Side-chain replacements in a minibinder against a STAS/SEC14 domain-containing protein

The starting design was a helical minibinder of 94 residues, lying with its first two helices against a STAS/SEC14 domain-containing protein from Chloroflexota. All structures were computed rather than measured, as was every judgment of whether a change helped or hurt binding.

Target sequence: MPVTLELIENGRVLSVTFIDPWAMSDALSLFPELERIYNAAERPIHALIDARQSKLPSSGALRARESPAFKHPMSGHMAVVGAASVVRAVAETVFRLARFQRVTFFDTYEEGLAFLRTLLAQEAEASADSQATMNS

Starting binder sequence: SEELRELRGQARFALELLADGSAEAEEAFLRASIRFFRMDFSVVPREGREAYPEEYLRRARRESGGRLSEEVARRFREAAREFLRRFDEEAEEQ

This is the structural model for those sequences.
Amino acid sequence: MPVTLELIENGRVLSVTFIDPWAMSDALSLFPELERIYNAAERPIHALIDARQSKLPSSGALRARESPAFKHPMSGHMAVVGAASVVRAVAETVFRLARFQRVTFFDTYEEGLAFLRTLLAQEAEASADSQATMNS
Amino acid sequence: SEELRELRGQARFALELLADGSAEAEEAFLRASIRFFRMDFSVVPREGREAYPEEYLRRARRESGGRLSEEVARRFREAAREFLRRFDEEAEEQ
């Protein structure tokens, strides 16, 4: 499968991997599963977009705007890792047109994953603080 | 080749932005056309390179604050379609 989806970090991060050659139809085919995952979520689910082996699709890149990752209330932050400069430029354009601002680009997989883990740790700490406040 | 496939993808993305017609897509086209067409044009047929009005883009950015004139948009649309036609013809002949 040229575009694959996996839940990692105990279901808190959607890992999507693009391996060239891939077509926009491969990515679009994941949208129903994305919607199901977000609908079942009780907390925001972050995304790790692994673009290290990705090139532009031959056509239809603008259709990425249709992704539930941009519109669903349970969509958290998106970390894009390893995108070549032209892929990043296209993705930035798609994000702007989708009005999606919760995205950060990283050169390496490790940096992107570490960033998302930091977000998860902060969320866990905030939940603990809120629970302690309510109990006081 | 991978370079030609990538260049075709960039050209199609630019045409998609122009076809969208929204103000946001027009601004995105201006940004995309500068970034995506900075690649080495040695892989683009010489006739195709003459159809890319780089001079007009540079001037349009200075004079309009980045807004796309209808003349520039038309020339890019024509150039991108001619570019795609030539590469599609070459792919079919092989």

On the binder's first helix, F13 rested against a nonpolar patch formed by target A61, L62, V90, T93 and V94, while R12 and E16 hydrogen-bonded to the backbone of an adjacent target loop. Binder D20 and E24 formed salt bridges with target R65 and R99. Each trial was compared with the reference, the best design up to that point, beginning with this one.

The first trial was R5->I/R8->Q/R31->H/R35->M. Binder R5 had no steady contact, R8 grazed target S58, R31 lay against the like-charged target R96, and R35 rested on target A89. Our model estimated that these replacements diminished binding. No reliable pose emerged, so new contacts could not be assigned. Any relief of repulsion at position 31 was apparently insufficient to offset the other effects.

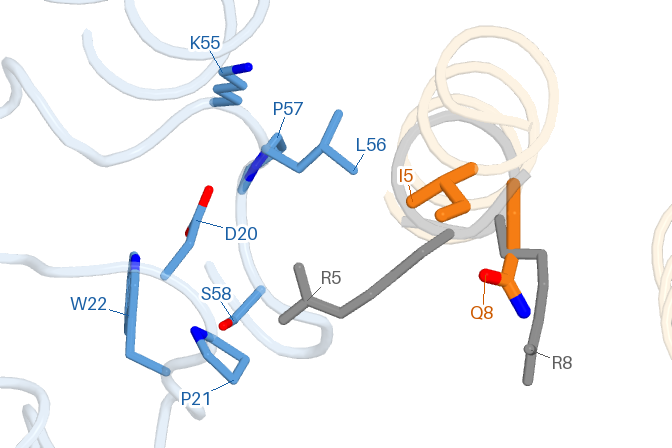
R5->I/R8->Q near target K55 to S58, with old side chains in gray, new ones in orange and target residues in blue. The close-ups each come from a single predicted structure, whose polar contacts are dashed; the description keeps to bonds found in a majority of the models.

In E16->R/D20->A/R31->W, binder E16 had hydrogen-bonded to the backbone of target G60 and touched L62, D20 had paired with target R65, and R31 had faced target R96. Predicted association was disfavored relative to the reference, and the placement was uncertain. Exchanging two acids for arginine and alanine may have suited this positively charged edge of the target poorly.

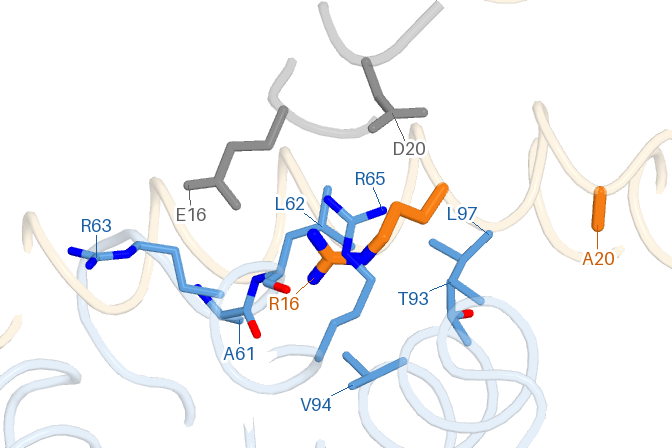
E16->R/D20->A overlaid on the reference pose, near target A61, L62 and R65.

The next trial, E2->Q/L17->R, changed a glutamate that brushed target K55 and a leucine that lay against target L62. It left the design a weaker binder in the prediction, without a dependable pose. A charged group is costly to bury against leucine, which offered one possible explanation, although position 2 changed as well.

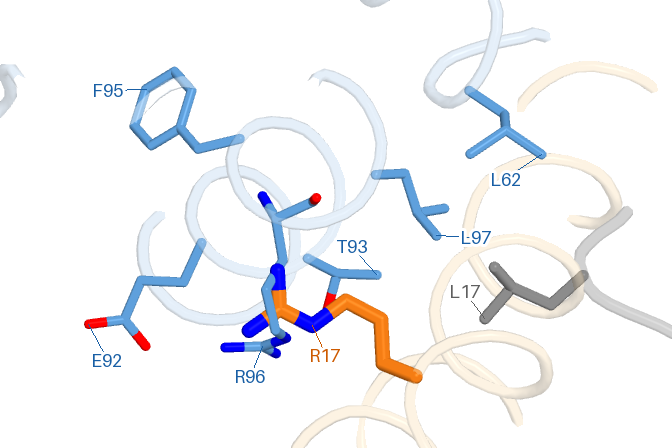
L17->R overlaid on the reference pose, near target L62, T93 and L97.

E2->N/F13->V/E24->F/R31->Q altered the central phenylalanine along with binder E2 near target K55, E24 against target L97 and R99, and R31 beside target R96. The model estimated that binding fell, and it could not place the binder with confidence. Valine probably covered less of the nonpolar patch than the aromatic ring had, and phenylalanine at 24 could not form a salt bridge.

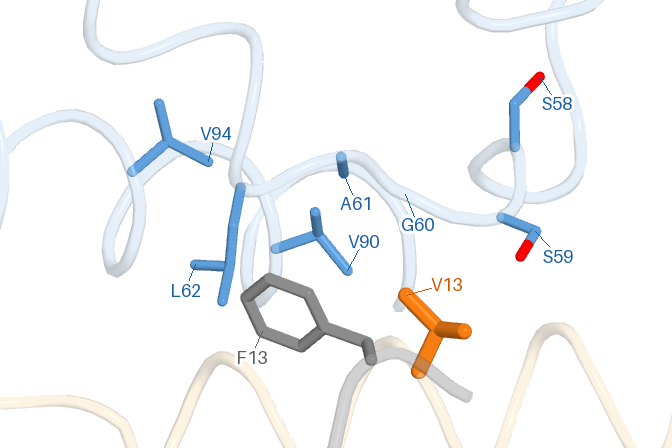
F13->V near target A61, L62, V90 and V94.

E2->L/R5->F/R31->Y put uncharged, bulky groups at the binder's light contact with target K55, at a position without a steady partner, and opposite target R96. For this variant, computed association was less favorable than for the reference. No trustworthy pose was available to explain why, but removing the like-charge pair had again brought no overall gain.

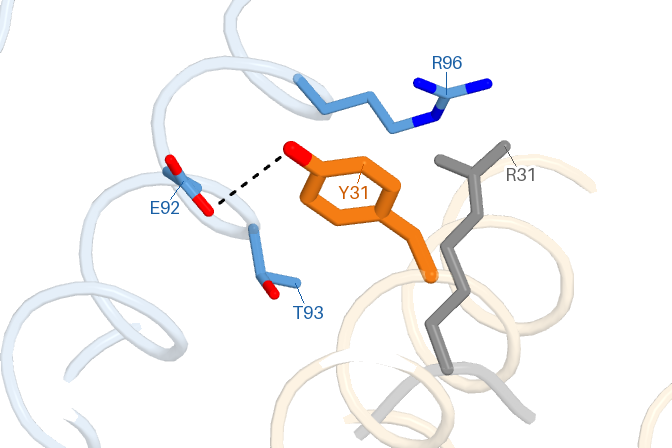
R31->Y near target E92, T93 and R96.

L17->M/D20->V replaced the binder's leucine on target L62 and its aspartate paired with target R65. The pair left a weaker predicted binder with no settled position. Methionine preserved nonpolar character, so the missing carboxylate was the more obvious suspect, though the two were not tested apart.

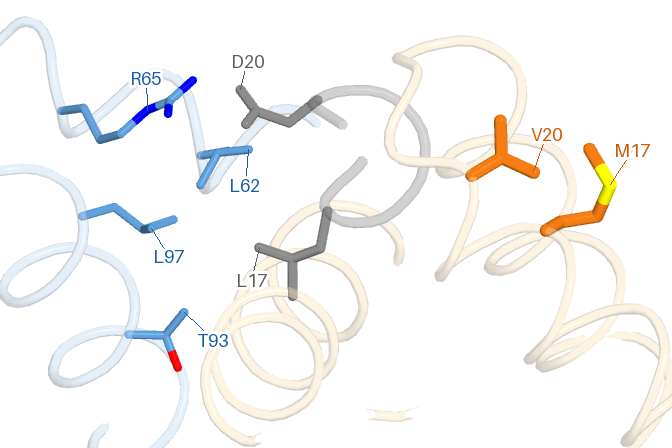
L17->M/D20->V overlaid on the reference pose, near target L62, R65 and L97.

In E6->D/E16->Q/R35->P/F36->Q, binder E6 had touched target V86, E16 the loop at target G60, and R35 target A89, while F36 had no steady partner. Our model estimated reduced binding and gave no reliable pose. Proline lacks the backbone hydrogen that a helix needs and may have distorted the second helix. Glutamine at 16 also gave up the negative charge.

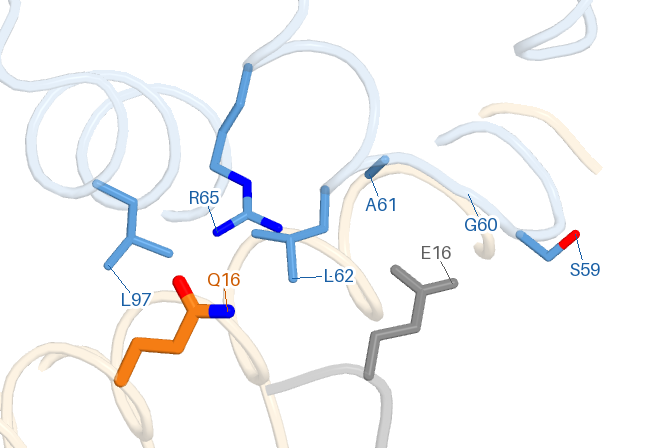
E16->Q overlaid on the reference pose, near target G60, A61 and L62.

E6->R/A25->S/A28->I changed the binder glutamate on target V86 and two alanines that just reached target L97 and T93, respectively. Modelled association was disfavored relative to the reference, with the arrangement unresolved. Isoleucine may have crowded a close approach between helices, but the charge reversal at 6 could also have been responsible.

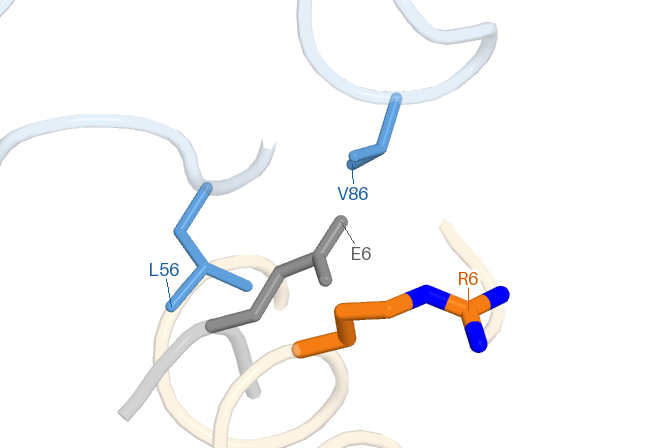
E6->R near target L56 and V86.

R5->D/R12->N/L17->Q/E24->Y involved the unpartnered binder R5, the R12 hydrogen bond to the backbone of target S58, the L17 contact with target L62, and the E24 contacts with target L97 and R99. The result was predicted to bind more weakly and could not be positioned reliably. A polar group at 17 and a lost charge at 24 were both plausible costs.

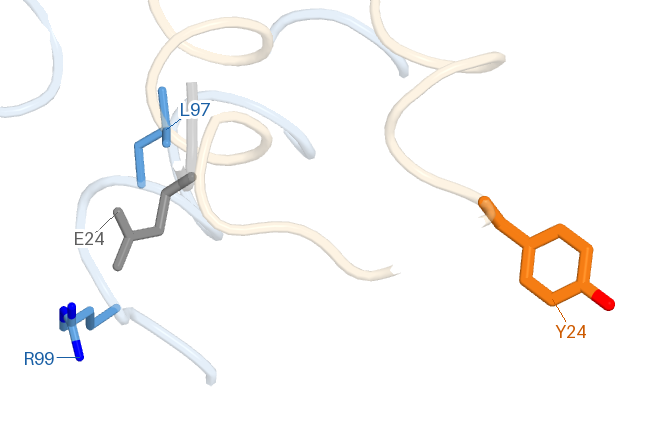
E24->Y overlaid on the reference pose, near target L97 and R99.

L17->F/D20->E/E24->I/R35->E replaced the binder's partners for target L62, R65, R99 and A89, in that order. The calculation indicated diminished binding, again without a credible pose. Keeping a nonpolar group at 17 and an acid at 20 was not enough in this combination. Their larger size may have mattered, as may the charge changes at 24 and 35.

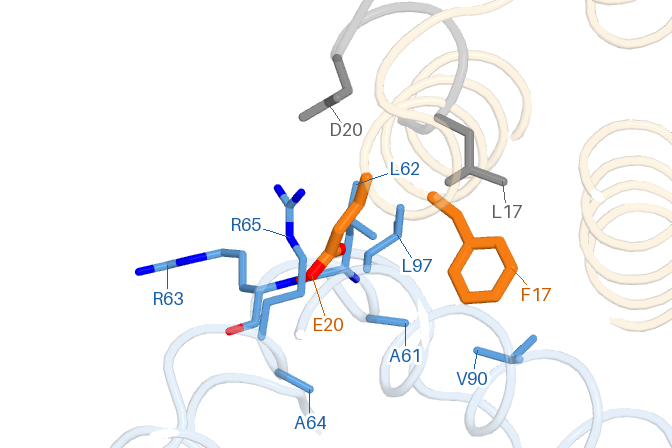
L17->F/D20->E overlaid on the reference pose, near target L62, R65 and L97.

F13->E/E16->D/E24->D put an acid in place of the ring on the nonpolar patch and shortened the binder glutamates that reached target G60 and R99. Association was predicted to be less favorable than for the reference, and no pose was secure. The patch probably offered little to a buried carboxylate, and the aspartates may have fallen short of their partners.

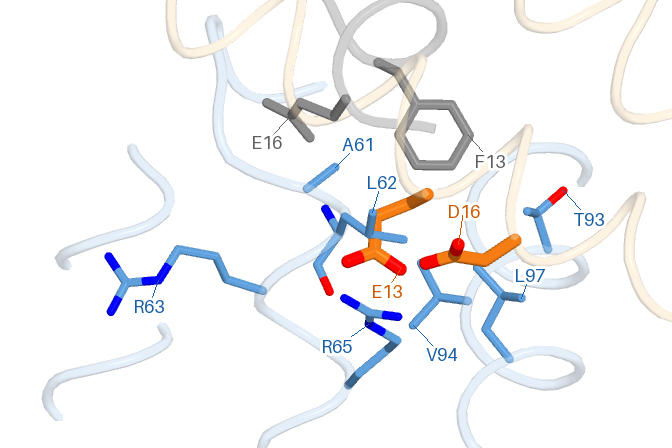
F13->E/E16->D overlaid on the reference pose, near target A61, L62, T93 and V94.

E27->D/F36->L/D40->F changed three residues of the binder's second helix, none in steady contact with the target. These replacements left a far stronger predicted binder, which became the reference. The new residues made no steady contact either, so direct interactions did not explain the gain. Rearranged nonpolar bulk may have improved the binder's own packing, but no single replacement could be credited.

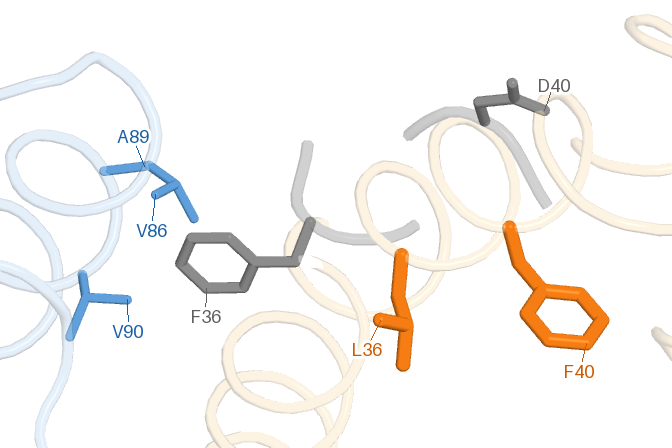
F36->L/D40->F near target V86, A89 and V90.

E2->Y/D20->Q/E24->M/R35->Y was made on this new reference, in which binder E2 skimmed target K55, D20 and E24 paired with target R65 and R99, and R35 lay on target A89. Our model estimated a large loss of binding and no longer found a dependable pose. Neutralizing three acids that faced basic residues probably removed much of the charge complementarity.

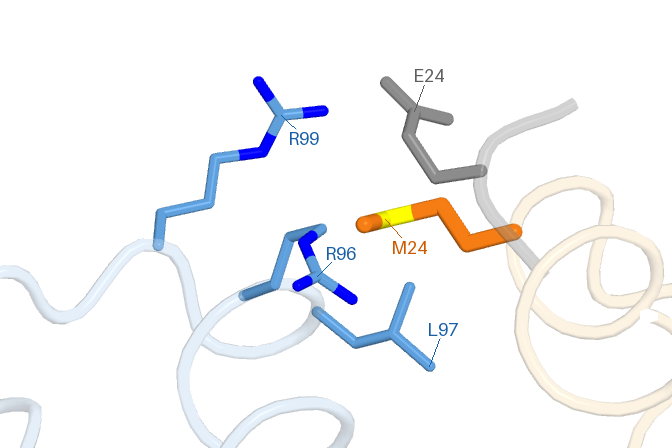
E24->M overlaid on the reference pose, near target R96, L97 and R99.

In G9->K/Q10->I/R12->A/S42->A, binder G9 had only grazed target L56, Q10 had rested on target V86, R12 now lay against target S59, and S42 had no steady partner. Predicted association was favored over the reference, and all four replacements were carried forward. Binder K9 hydrogen-bonded to the backbone of target L56 and lay along L56, P57 and S58. I10 kept the V86 contact, A12 kept that with S59, and A42 remained unpartnered. Elsewhere, binder E16 gained a hydrogen bond to the backbone of target L62, while binder R5 lost a salt bridge it had by then formed with target D20. Lysine plausibly filled space that glycine had left empty, and isoleucine suited a valine neighbor, but their contributions were not separated.

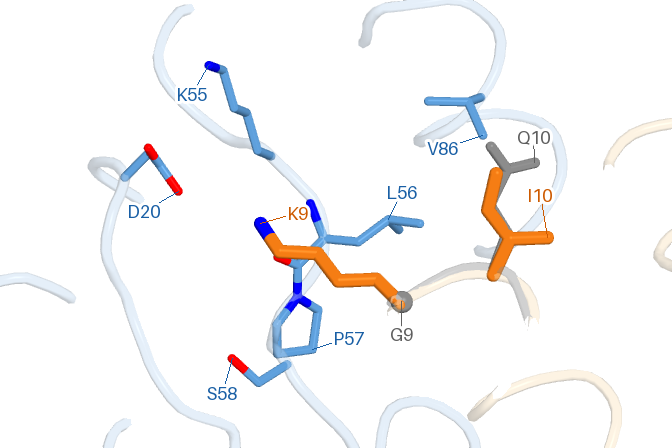
G9->K/Q10->I near target L56, P57, S58 and V86.

E2->R/A25->V replaced a binder glutamate that now formed a salt bridge with target K55 and an alanine at the edge of target L97. The design became a far weaker binder in the model. Binder R2 placed a positive charge close to K55, and V25 had no steady contact. Turning an attraction into a repulsion was the likeliest cause, although valine, which suits helices less well than alanine, may have contributed.

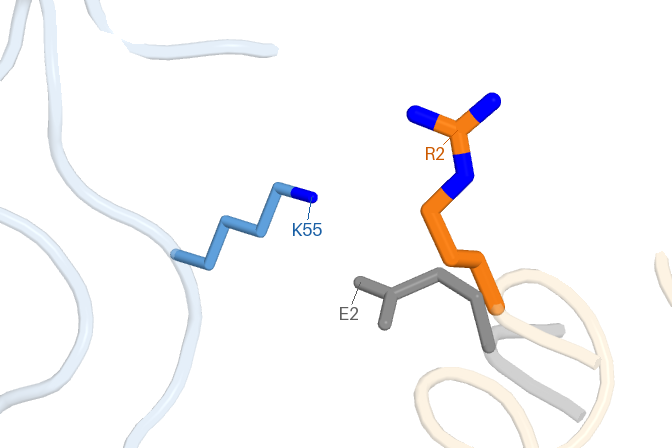
E2->R near target K55.

R38->K/L84->I made conservative changes in the binder's second and fourth helices, at positions with no steady target contact. Our model estimated that they boosted binding, and the variant became the reference. Neither new side chain engaged the target, so the contacts left the gain unexplained.

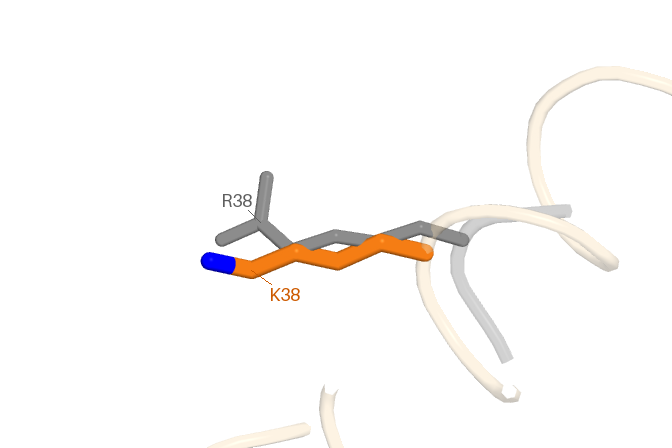
R38->K, with no target residue close enough to be drawn.

In R35->K/M39->I/R46->A, only binder R35 had a steady contact, with target A89. Computed association was disfavored relative to the reference. K35 lost that contact, and I39 and A46 made none. The loss at A89 was one candidate cause, and an indirect effect of the other two replacements was another.

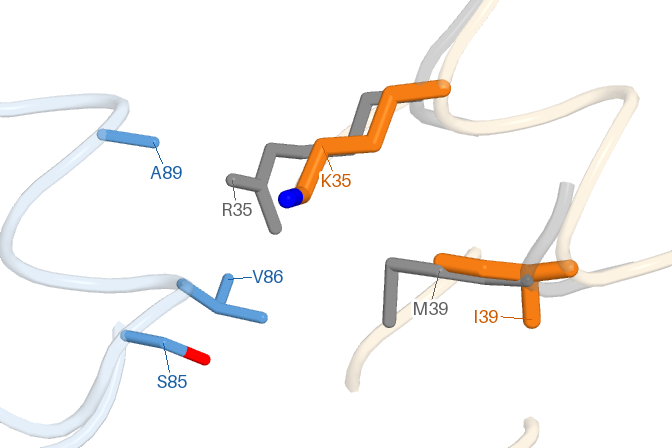
R35->K/M39->I near target S85, V86 and A89.

M39->I/R46->A repeated the two replacements at unpartnered positions while retaining binder R35. This too left a weaker predicted binder, with neither new residue steadily touching the target. The pair was therefore sufficient for a loss, perhaps through the binder's own structure, and the preceding result could not simply be attributed to K35.

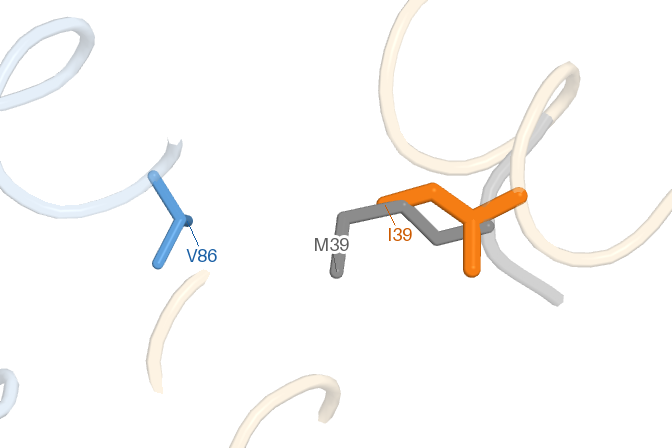
M39->I near target V86.

The best design overall combined E27->D/F36->L/D40->F, G9->K/Q10->I/R12->A/S42->A and R38->K/L84->I. It was predicted to bind far better than the starting design, with a confidently modelled interface.

Final binder sequence: SEELRELRKIAAFALELLADGSAEAEDAFLRASIRLFKMFFAVVPREGREAYPEEYLRRARRESGGRLSEEVARRFREAAREFIRRFDEEAEEQ

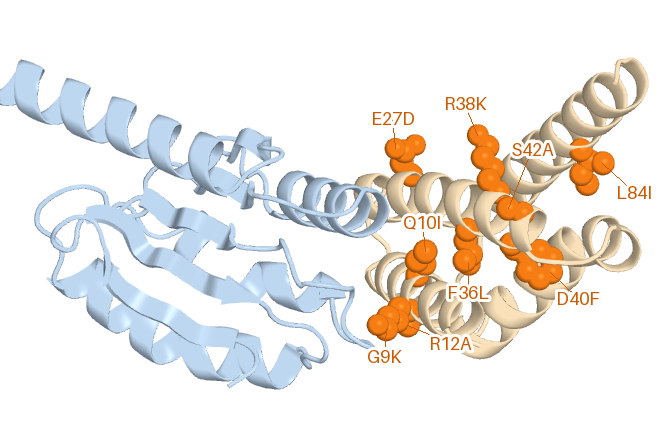
The final complex, with the target in pale blue, the binder in pale orange and side chains that differ from the start as orange spheres.

For this target, the predictions favored a nonpolar center bordered by acids. At the center, binder F13 covered target A61, L62, V90, T93 and V94, supported by L17 on target L62 and T93 and by I10 on target V86. Along the target's loop, they favored the long side chain of binder K9, which reached the backbone of L56, and a glutamate at 16 to hydrogen-bond with the backbone of G60, A61 and L62. At the border, binder E2, D20 and E24 matched target K55, R65 and R99. Binder R35 remained on target A89, and R31 was tolerated beside target R96, since no combination replacing it did better.

The predictions argued against shrinking or charging position 13, placing polar groups at 17, neutralizing or reversing the border acids, and introducing proline into the second helix. Because replacements were always made in groups, these preferences were inferences. Positions without steady target contact also mattered in both directions, so the predictions favored attention to the supporting helices as well as the contact surface.